Biochemist: The target is bacterial ribose 5-phosphate isomerase B.

Target sequence: MPTLAIGSDHAAIRLRRALVEHLRERGFTVTEVGPSEGDKSDYPDQAAVVARAVVRGEVERGILCCGTGIGVSIAANKIAGVRAALVHDPTTARLAAQHNRANVLCMGGRLLADEYGCELADIWLETAFEDRHQRRLDKITALEGAPDGVTPEG

Starting minibinder: VEEFLREIQKEYEIASGGGLSDDEKMEILASLIYRLRVKMNGIYFKLQNPEIGKKERRRLRRQLRKLKRMMAKVEAETLKVLDRLDQ

Folding the sequences together gives this model.
Amino acid sequence: MPTLAIGSDHAAIRLRRALVEHLRERGFTVTEVGPSEGDKSDYPDQAAVVARAVVRGEVERGILCCGTGIGVSIAANKIAGVRAALVHDPTTARLAAQHNRANVLCMGGRLLADEYGCELADIWLETAFEDRHQRRLDKITALEGAPDGVTPEG
Amino acid sequence: VEEFLREIQKEYEIASGGGLSDDEKMEILASLIYRLRVKMNGIYFKLQNPEIGKKERRRLRRQLRKLKRMMAKVEAETLKVLDRLDQ
Repeated sequence: MPTLAIGSDHAAIRLRRALVEHLRERGFTVTEVGPSEGDKSDYPDQAAVVARAVVRGEVERGILCCGTGIGVSIAANKIAGVRAALVHDPTTARLAAQHNRANVLCMGGRLLADEYGCELADIWLETAFEDRHQRRLDKITALEGAPDGVTPEG
Repeated sequence: VEEFLREIQKEYEIASGGGLSDDEKMEILASLIYRLRVKMNGIYFKLQNPEIGKKERRRLRRQLRKLKRMMAKVEAETLKVLDRLDQ
């Protein structure tokens, strides 16, 4: 069965829990990351845990939520190998998979109703990448490994 | 929702017709996606309220199904236009 890590800060605990319940019911093995109700947290911490789990191959994909989704998106994209996509609707969820092959999905728990967020996650998880976009992904990957104009041959 | 959907349908027909450039179509389609997103999310928030009655929940679910069908139509046209613009 496919594996996921789903994390949030304190602002998106409801959405996180809804996603975990929803995707477990659909057969995913889900690792939940983030604070308990009433506790505060710093969203980069949860973003790093989930993002690292994805790039290390501990899970196949990740979902991150904070108040708007913006902060976890920024933080996750600092981890080499992550393509974190912030989505708001079915079209951005579909394109995040189809065009951008996002391995981490980001959503705003204060902006989206829980069930809507679950449907966006379903769309992203069910949409296949279109290989014709690979050239642009390779350029993204190259940015992670290219120091200030220094040729990496050693 | 019915009046909203009638307005969306009219604009969808303009965007899916033959009288506009792909850039002009994208302007309309992007607007439709945004408006549908906001309306759908609003209905989902109403459904999160545990105090709504059985009849109201059924009414909201019917409205949501209609919105989802329209979003699918708008999305399909948007993907076609995006493919042409990315070529």

All structures and binding effects discussed here are computed predictions, not measurements.

What do M71F and E75D do together?

Structural biologist: The pair is predicted to be neutral. In the binder's third helix, Met71 becomes aromatic and Glu75 shortens while keeping its charge. Neither design has a reliable placement on the target, so there are no contacts to compare. The starting sequence remains the template, the design on which changes are made.

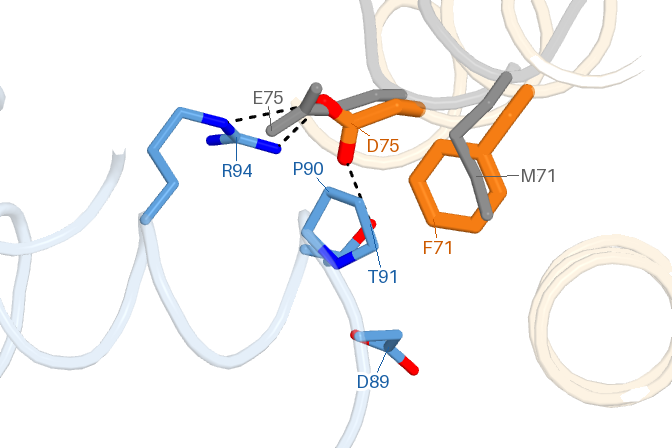
Binder changes E75D and M71F, with old side chains in gray, new ones in orange, and target Asp89, Pro90, Thr91 and Arg94 in blue. These views use one predicted model apiece and draw its polar contacts as dashes; the text follows the consensus of the predictions, so the two can differ.

Biochemist: What about Y44I with M71Y?

Structural biologist: Predicted affinity falls. The binder loses an aromatic ring and hydroxyl at position 44 in helix 2 and gains them at 71 in helix 3. With no dependable pose, I cannot say which change is responsible.

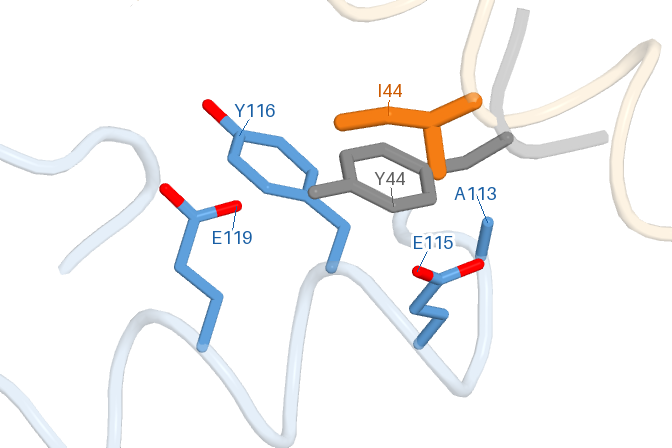
Binder change Y44I with target Ala113, Glu115, Tyr116 and Glu119.

Biochemist: And F45V with E75Y?

Structural biologist: This variant is predicted to weaken binding. Binder Phe45 in helix 2 shrinks to a branched side chain less suited to helices, while Glu75 trades its charge for a ring. Either could be costly, but the placement is too uncertain to tell.

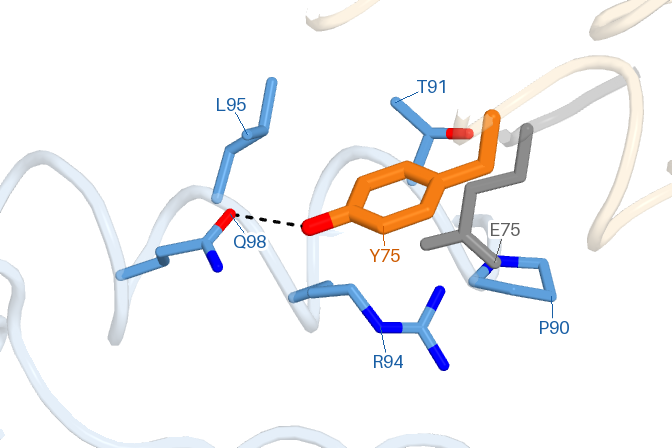
Binder change E75Y with target Pro90, Thr91, Arg94, Leu95 and Gln98.

Biochemist: How do R61K and D86S fare?

Structural biologist: Their predicted effect is negative. Both lie in binder helix 3, where position 61 keeps its positive charge and position 86 loses its negative one. No trustworthy contacts are available to explain the result.

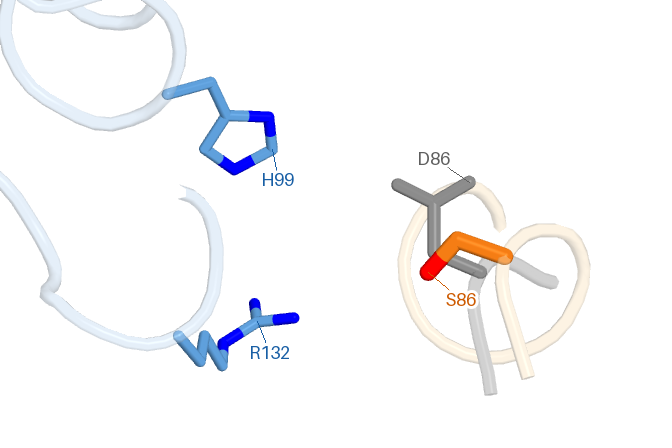
Binder change D86S with target His99 and Arg132.

Biochemist: Suppose R61K comes with N41W instead.

Structural biologist: That combination is predicted to be deleterious. Tryptophan replaces a small polar amide in binder helix 2 with a bulky ring system. The pose is unresolved, and although this variant and the previous one share R61K, neither isolates it.

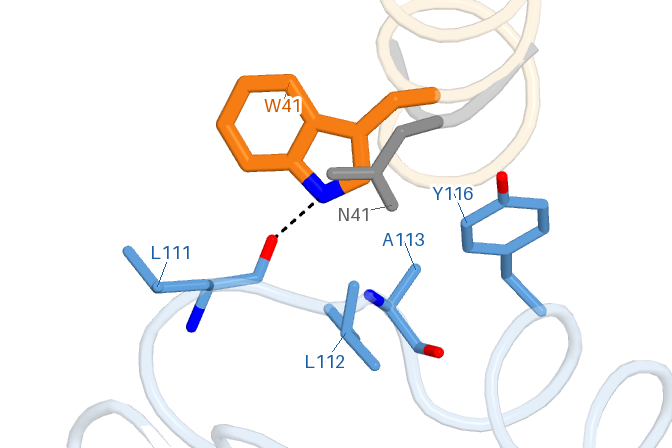
Binder change N41W with target Leu111, Leu112, Ala113 and Tyr116.

Biochemist: What happens with R37K and M71I?

Structural biologist: Predicted affinity stays about level, so the template is unchanged. Binder position 37 in helix 2 remains positive and position 71 remains hydrophobic. The binder still has no well-defined position on the target.

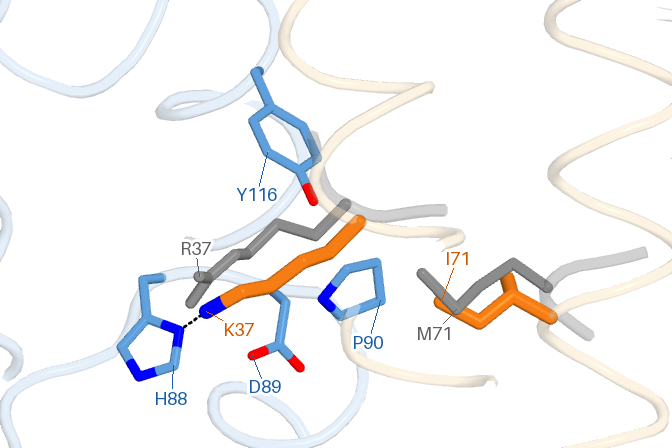
Binder changes R37K and M71I with target His88, Asp89, Pro90 and Tyr116.

Biochemist: What does Y44W do alone?

Structural biologist: It is predicted to weaken binding. Binder position 44 stays aromatic, but grows and loses its hydroxyl. Since the variant with isoleucine there also fares worse, tyrosine's shape or hydroxyl may matter, though this variant offers no firm contacts to confirm that.

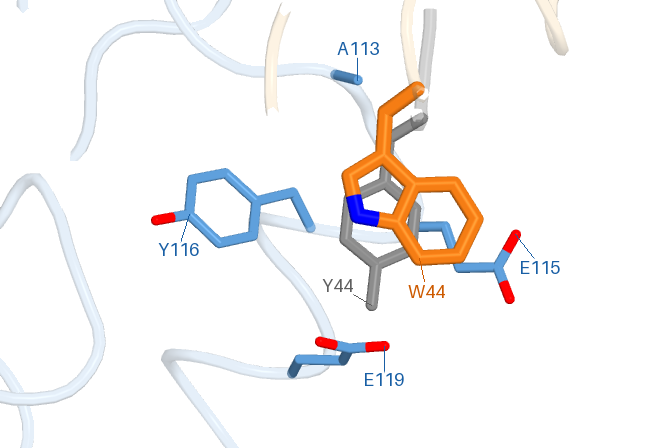
Binder change Y44W with target Ala113, Glu115, Tyr116 and Glu119.

Biochemist: And E75D by itself?

Structural biologist: The change is predicted to be neutral. This variant does have a credible pose, in which binder Asp75 rests against target Thr91, hydrogen-bonds to it, and forms a salt bridge with target Arg94. An acid suits that patch chemically, yet these contacts bring no clear advantage, and the change is not kept.

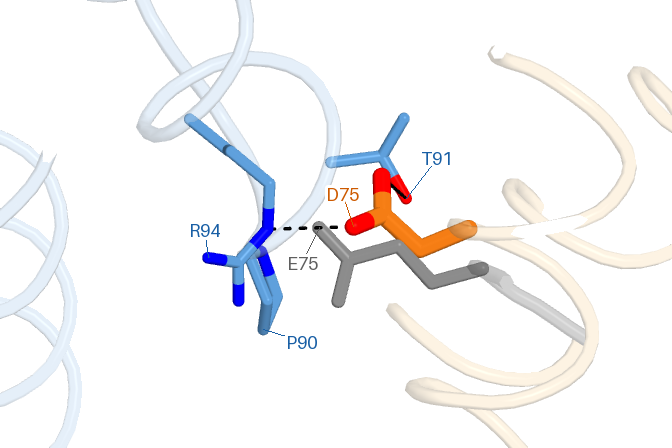
Binder change E75D with target Pro90, Thr91 and Arg94.

Biochemist: What is the effect of D83L?

Structural biologist: Predicted affinity drops. An acid near the end of binder helix 3 becomes hydrophobic. The charge may be useful there, but neither design is placed reliably enough to identify a lost partner.

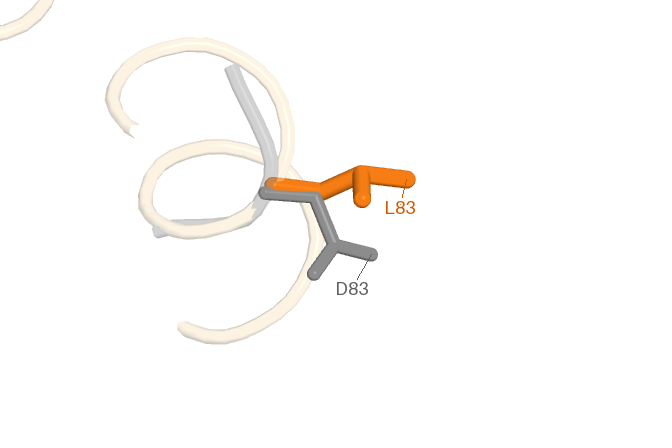
Binder change D83L, with the old binder laid onto the new pose and no target residue close enough to draw.

Biochemist: How about R37K with E75F?

Structural biologist: The predicted effect is negative. The pose is uncertain, so contacts give no explanation. Both variants with an aromatic residue at binder position 75 fare worse, whereas aspartate is tolerated. That suggests a preference for an acid, although each aromatic comes with a second change.

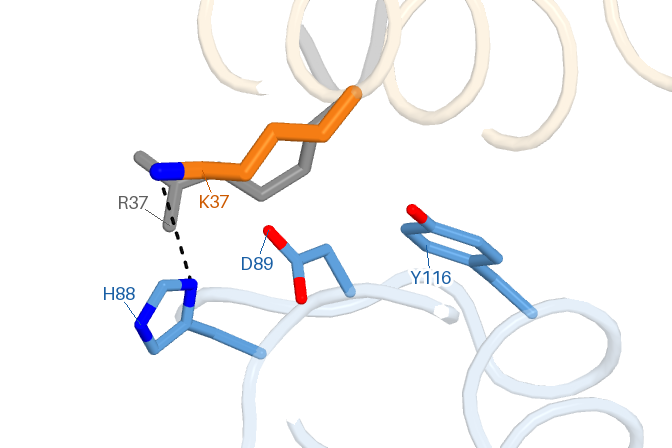
Binder change R37K with target His88, Asp89 and Tyr116.

Biochemist: What does M40I do?

Structural biologist: It is predicted to strengthen binding greatly. Where the template has no settled pose, this variant has one, with Ile40 in binder helix 2 lying against target Tyr116. Isoleucine is shorter and less flexible than methionine, and may offer the aromatic ring a firmer hydrophobic surface. The M40I variant becomes the template.

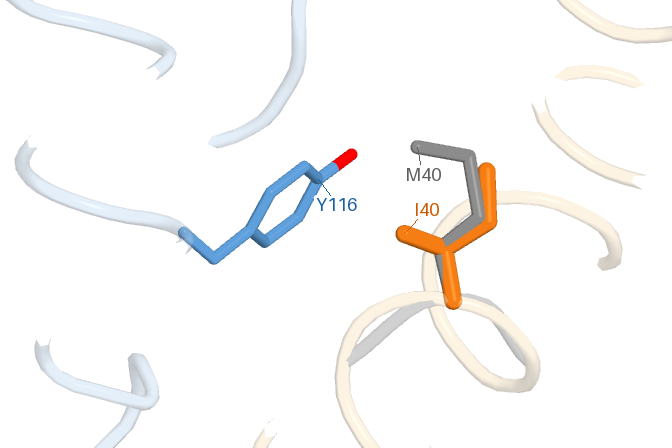
Binder change M40I with target Tyr116.

Biochemist: On that template, what do Q48E and E75D do?

Structural biologist: Together they are predicted to be deleterious. Gln48 in binder helix 2 touches target Ala113 and Asp114 and hydrogen-bonds to the latter's backbone. Glutamate keeps that bond and the Ala113 contact, but loses packing against Asp114 and puts a negative charge beside it.

Binder Glu75 lies against target Pro90, Thr91 and Arg94. The shorter aspartate retains the salt bridge to Arg94 and adds a hydrogen bond to Thr91, but gives up that packing. Repulsion, lost packing or both could explain the decline, and the template stays as it is.

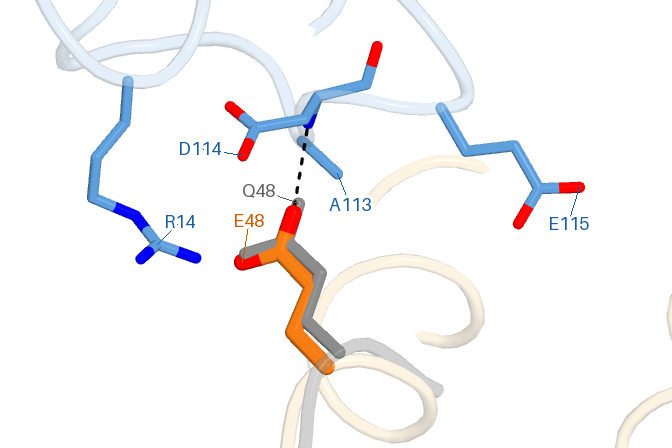
Binder change Q48E with target Arg14, Ala113, Asp114 and Glu115.

Biochemist: And D86Q?

Structural biologist: Predicted affinity falls. Binder Asp86 forms a salt bridge with target Arg136, whereas glutamine finds no lasting contact. As this is the only change, losing that charge pair is the likely cause. The earlier variant containing D86S is consistent with this reading.

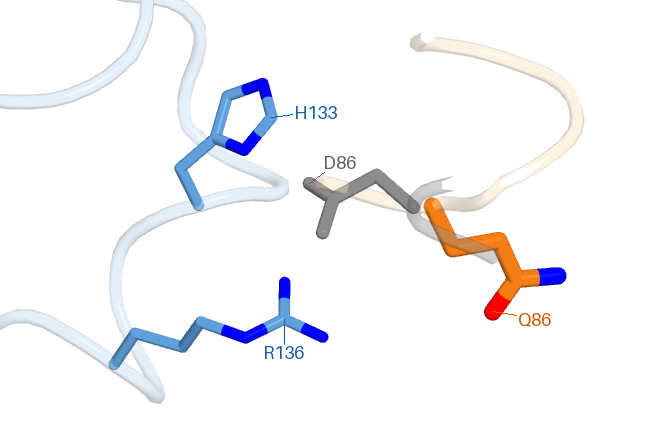
Binder change D86Q with target His133 and Arg136.

Biochemist: What follows from F45I with K68H?

Structural biologist: The pair is predicted to be strongly deleterious. In the template, binder Phe45 covers target loop residues Leu111, Leu112 and Ala113, while Lys68 in binder helix 3 forms a salt bridge with target Glu119. The variant can no longer be placed with confidence. Isoleucine lacks the ring's broad surface, and histidine is shorter than lysine and mostly uncharged, so both interactions may suffer. Their shares cannot be separated.

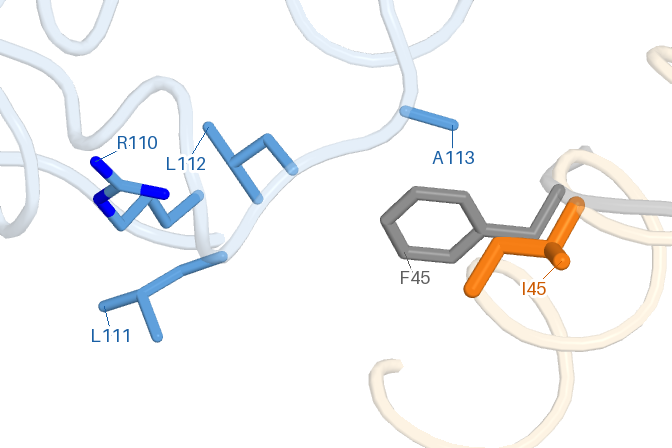
Binder change F45I, with the variant laid onto the earlier design's pose, beside target Arg110, Leu111, Leu112 and Ala113.

Biochemist: What about R37N with Q48E?

Structural biologist: Predicted affinity rises sharply, and this variant becomes the template. Binder Arg37 leans against target His88 and Asp89 without forming a salt bridge. The smaller asparagine hydrogen-bonds to the backbone of target His88 and to target Tyr116, and fits against Asp89 and Tyr116. A short amide seems to match those polar groups better.

Binder Glu48 keeps glutamine's contact with target Ala113 and its bond to the Asp114 backbone. It again trades packing against Asp114 for a nearby like charge, but now also forms a salt bridge with target Arg14, which may offset the repulsion. Because Q48E also appears in an unfavorable variant, R37N is a plausible driver, but no variant isolates it.

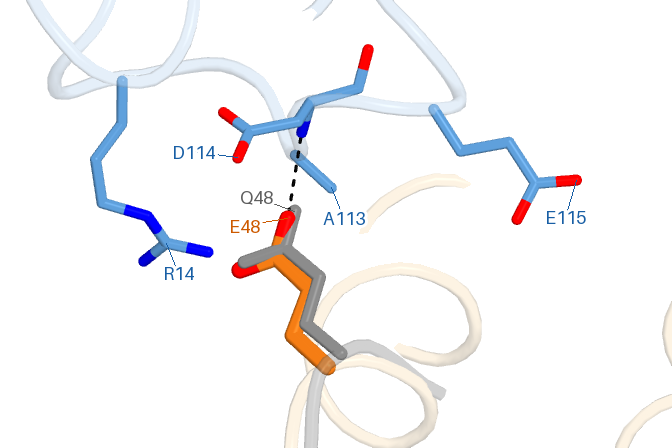
Binder change Q48E with target Arg14, Ala113, Asp114 and Glu115.

Biochemist: Which design is best overall?

Structural biologist: The one carrying R37N, M40I and Q48E. Its predicted binding is far stronger than that of the starting design, and its interface is modelled with confidence.

Final sequence: VEEFLREIQKEYEIASGGGLSDDEKMEILASLIYRLNVKINGIYFKLENPEIGKKERRRLRRQLRKLKRMMAKVEAETLKVLDRLDQ

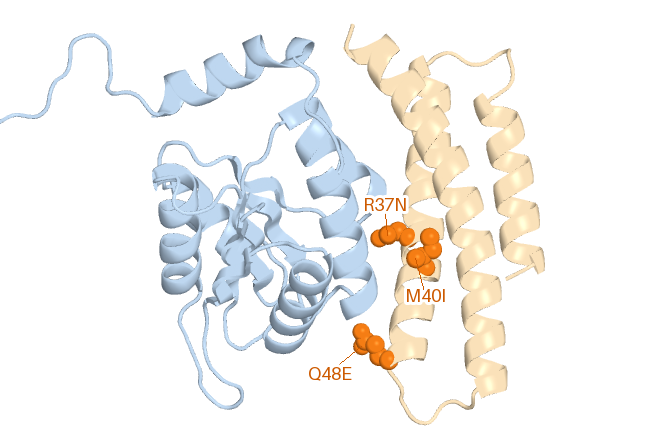
The whole final complex, with the target in pale blue, the binder in pale orange, and side chains that differ from the start as orange spheres.

Biochemist: So what does this target want from a binder?

Structural biologist: The predictions favor a helix fitted closely against target Tyr116 and the loop from Leu111 to Ala113. On the binder, that means a compact hydrophobic isoleucine at 40, the clearest single gain, along with a short amide at 37 and an aromatic ring at 45. Binder Asn41 supplies hydrogen bonds to the loop's backbone, while binder Tyr44 lies against target Glu115 and Tyr116 and hydrogen-bonds to Glu119. Glutamate at binder position 48 appears acceptable when it reaches target Arg14.

Along helix 3, the predictions favor complementary charges. Binder Arg61 and Lys68 pair with target Glu115 and Glu119, and binder Glu75, Asp83 and Asp86 pair with target Arg94, Arg132 and Arg136, respectively, although Asp83 also sits near the like charge of target Glu130. Binder Met71 and Leu79 add hydrophobic contact with target Pro90 and Leu95.

Single changes argue against tryptophan at binder position 44 and against removing the acids at 83 or 86. Paired changes argue, less certainly, against tryptophan at 41, smaller branched residues at 44 or 45, histidine at 68 and aromatics at 75.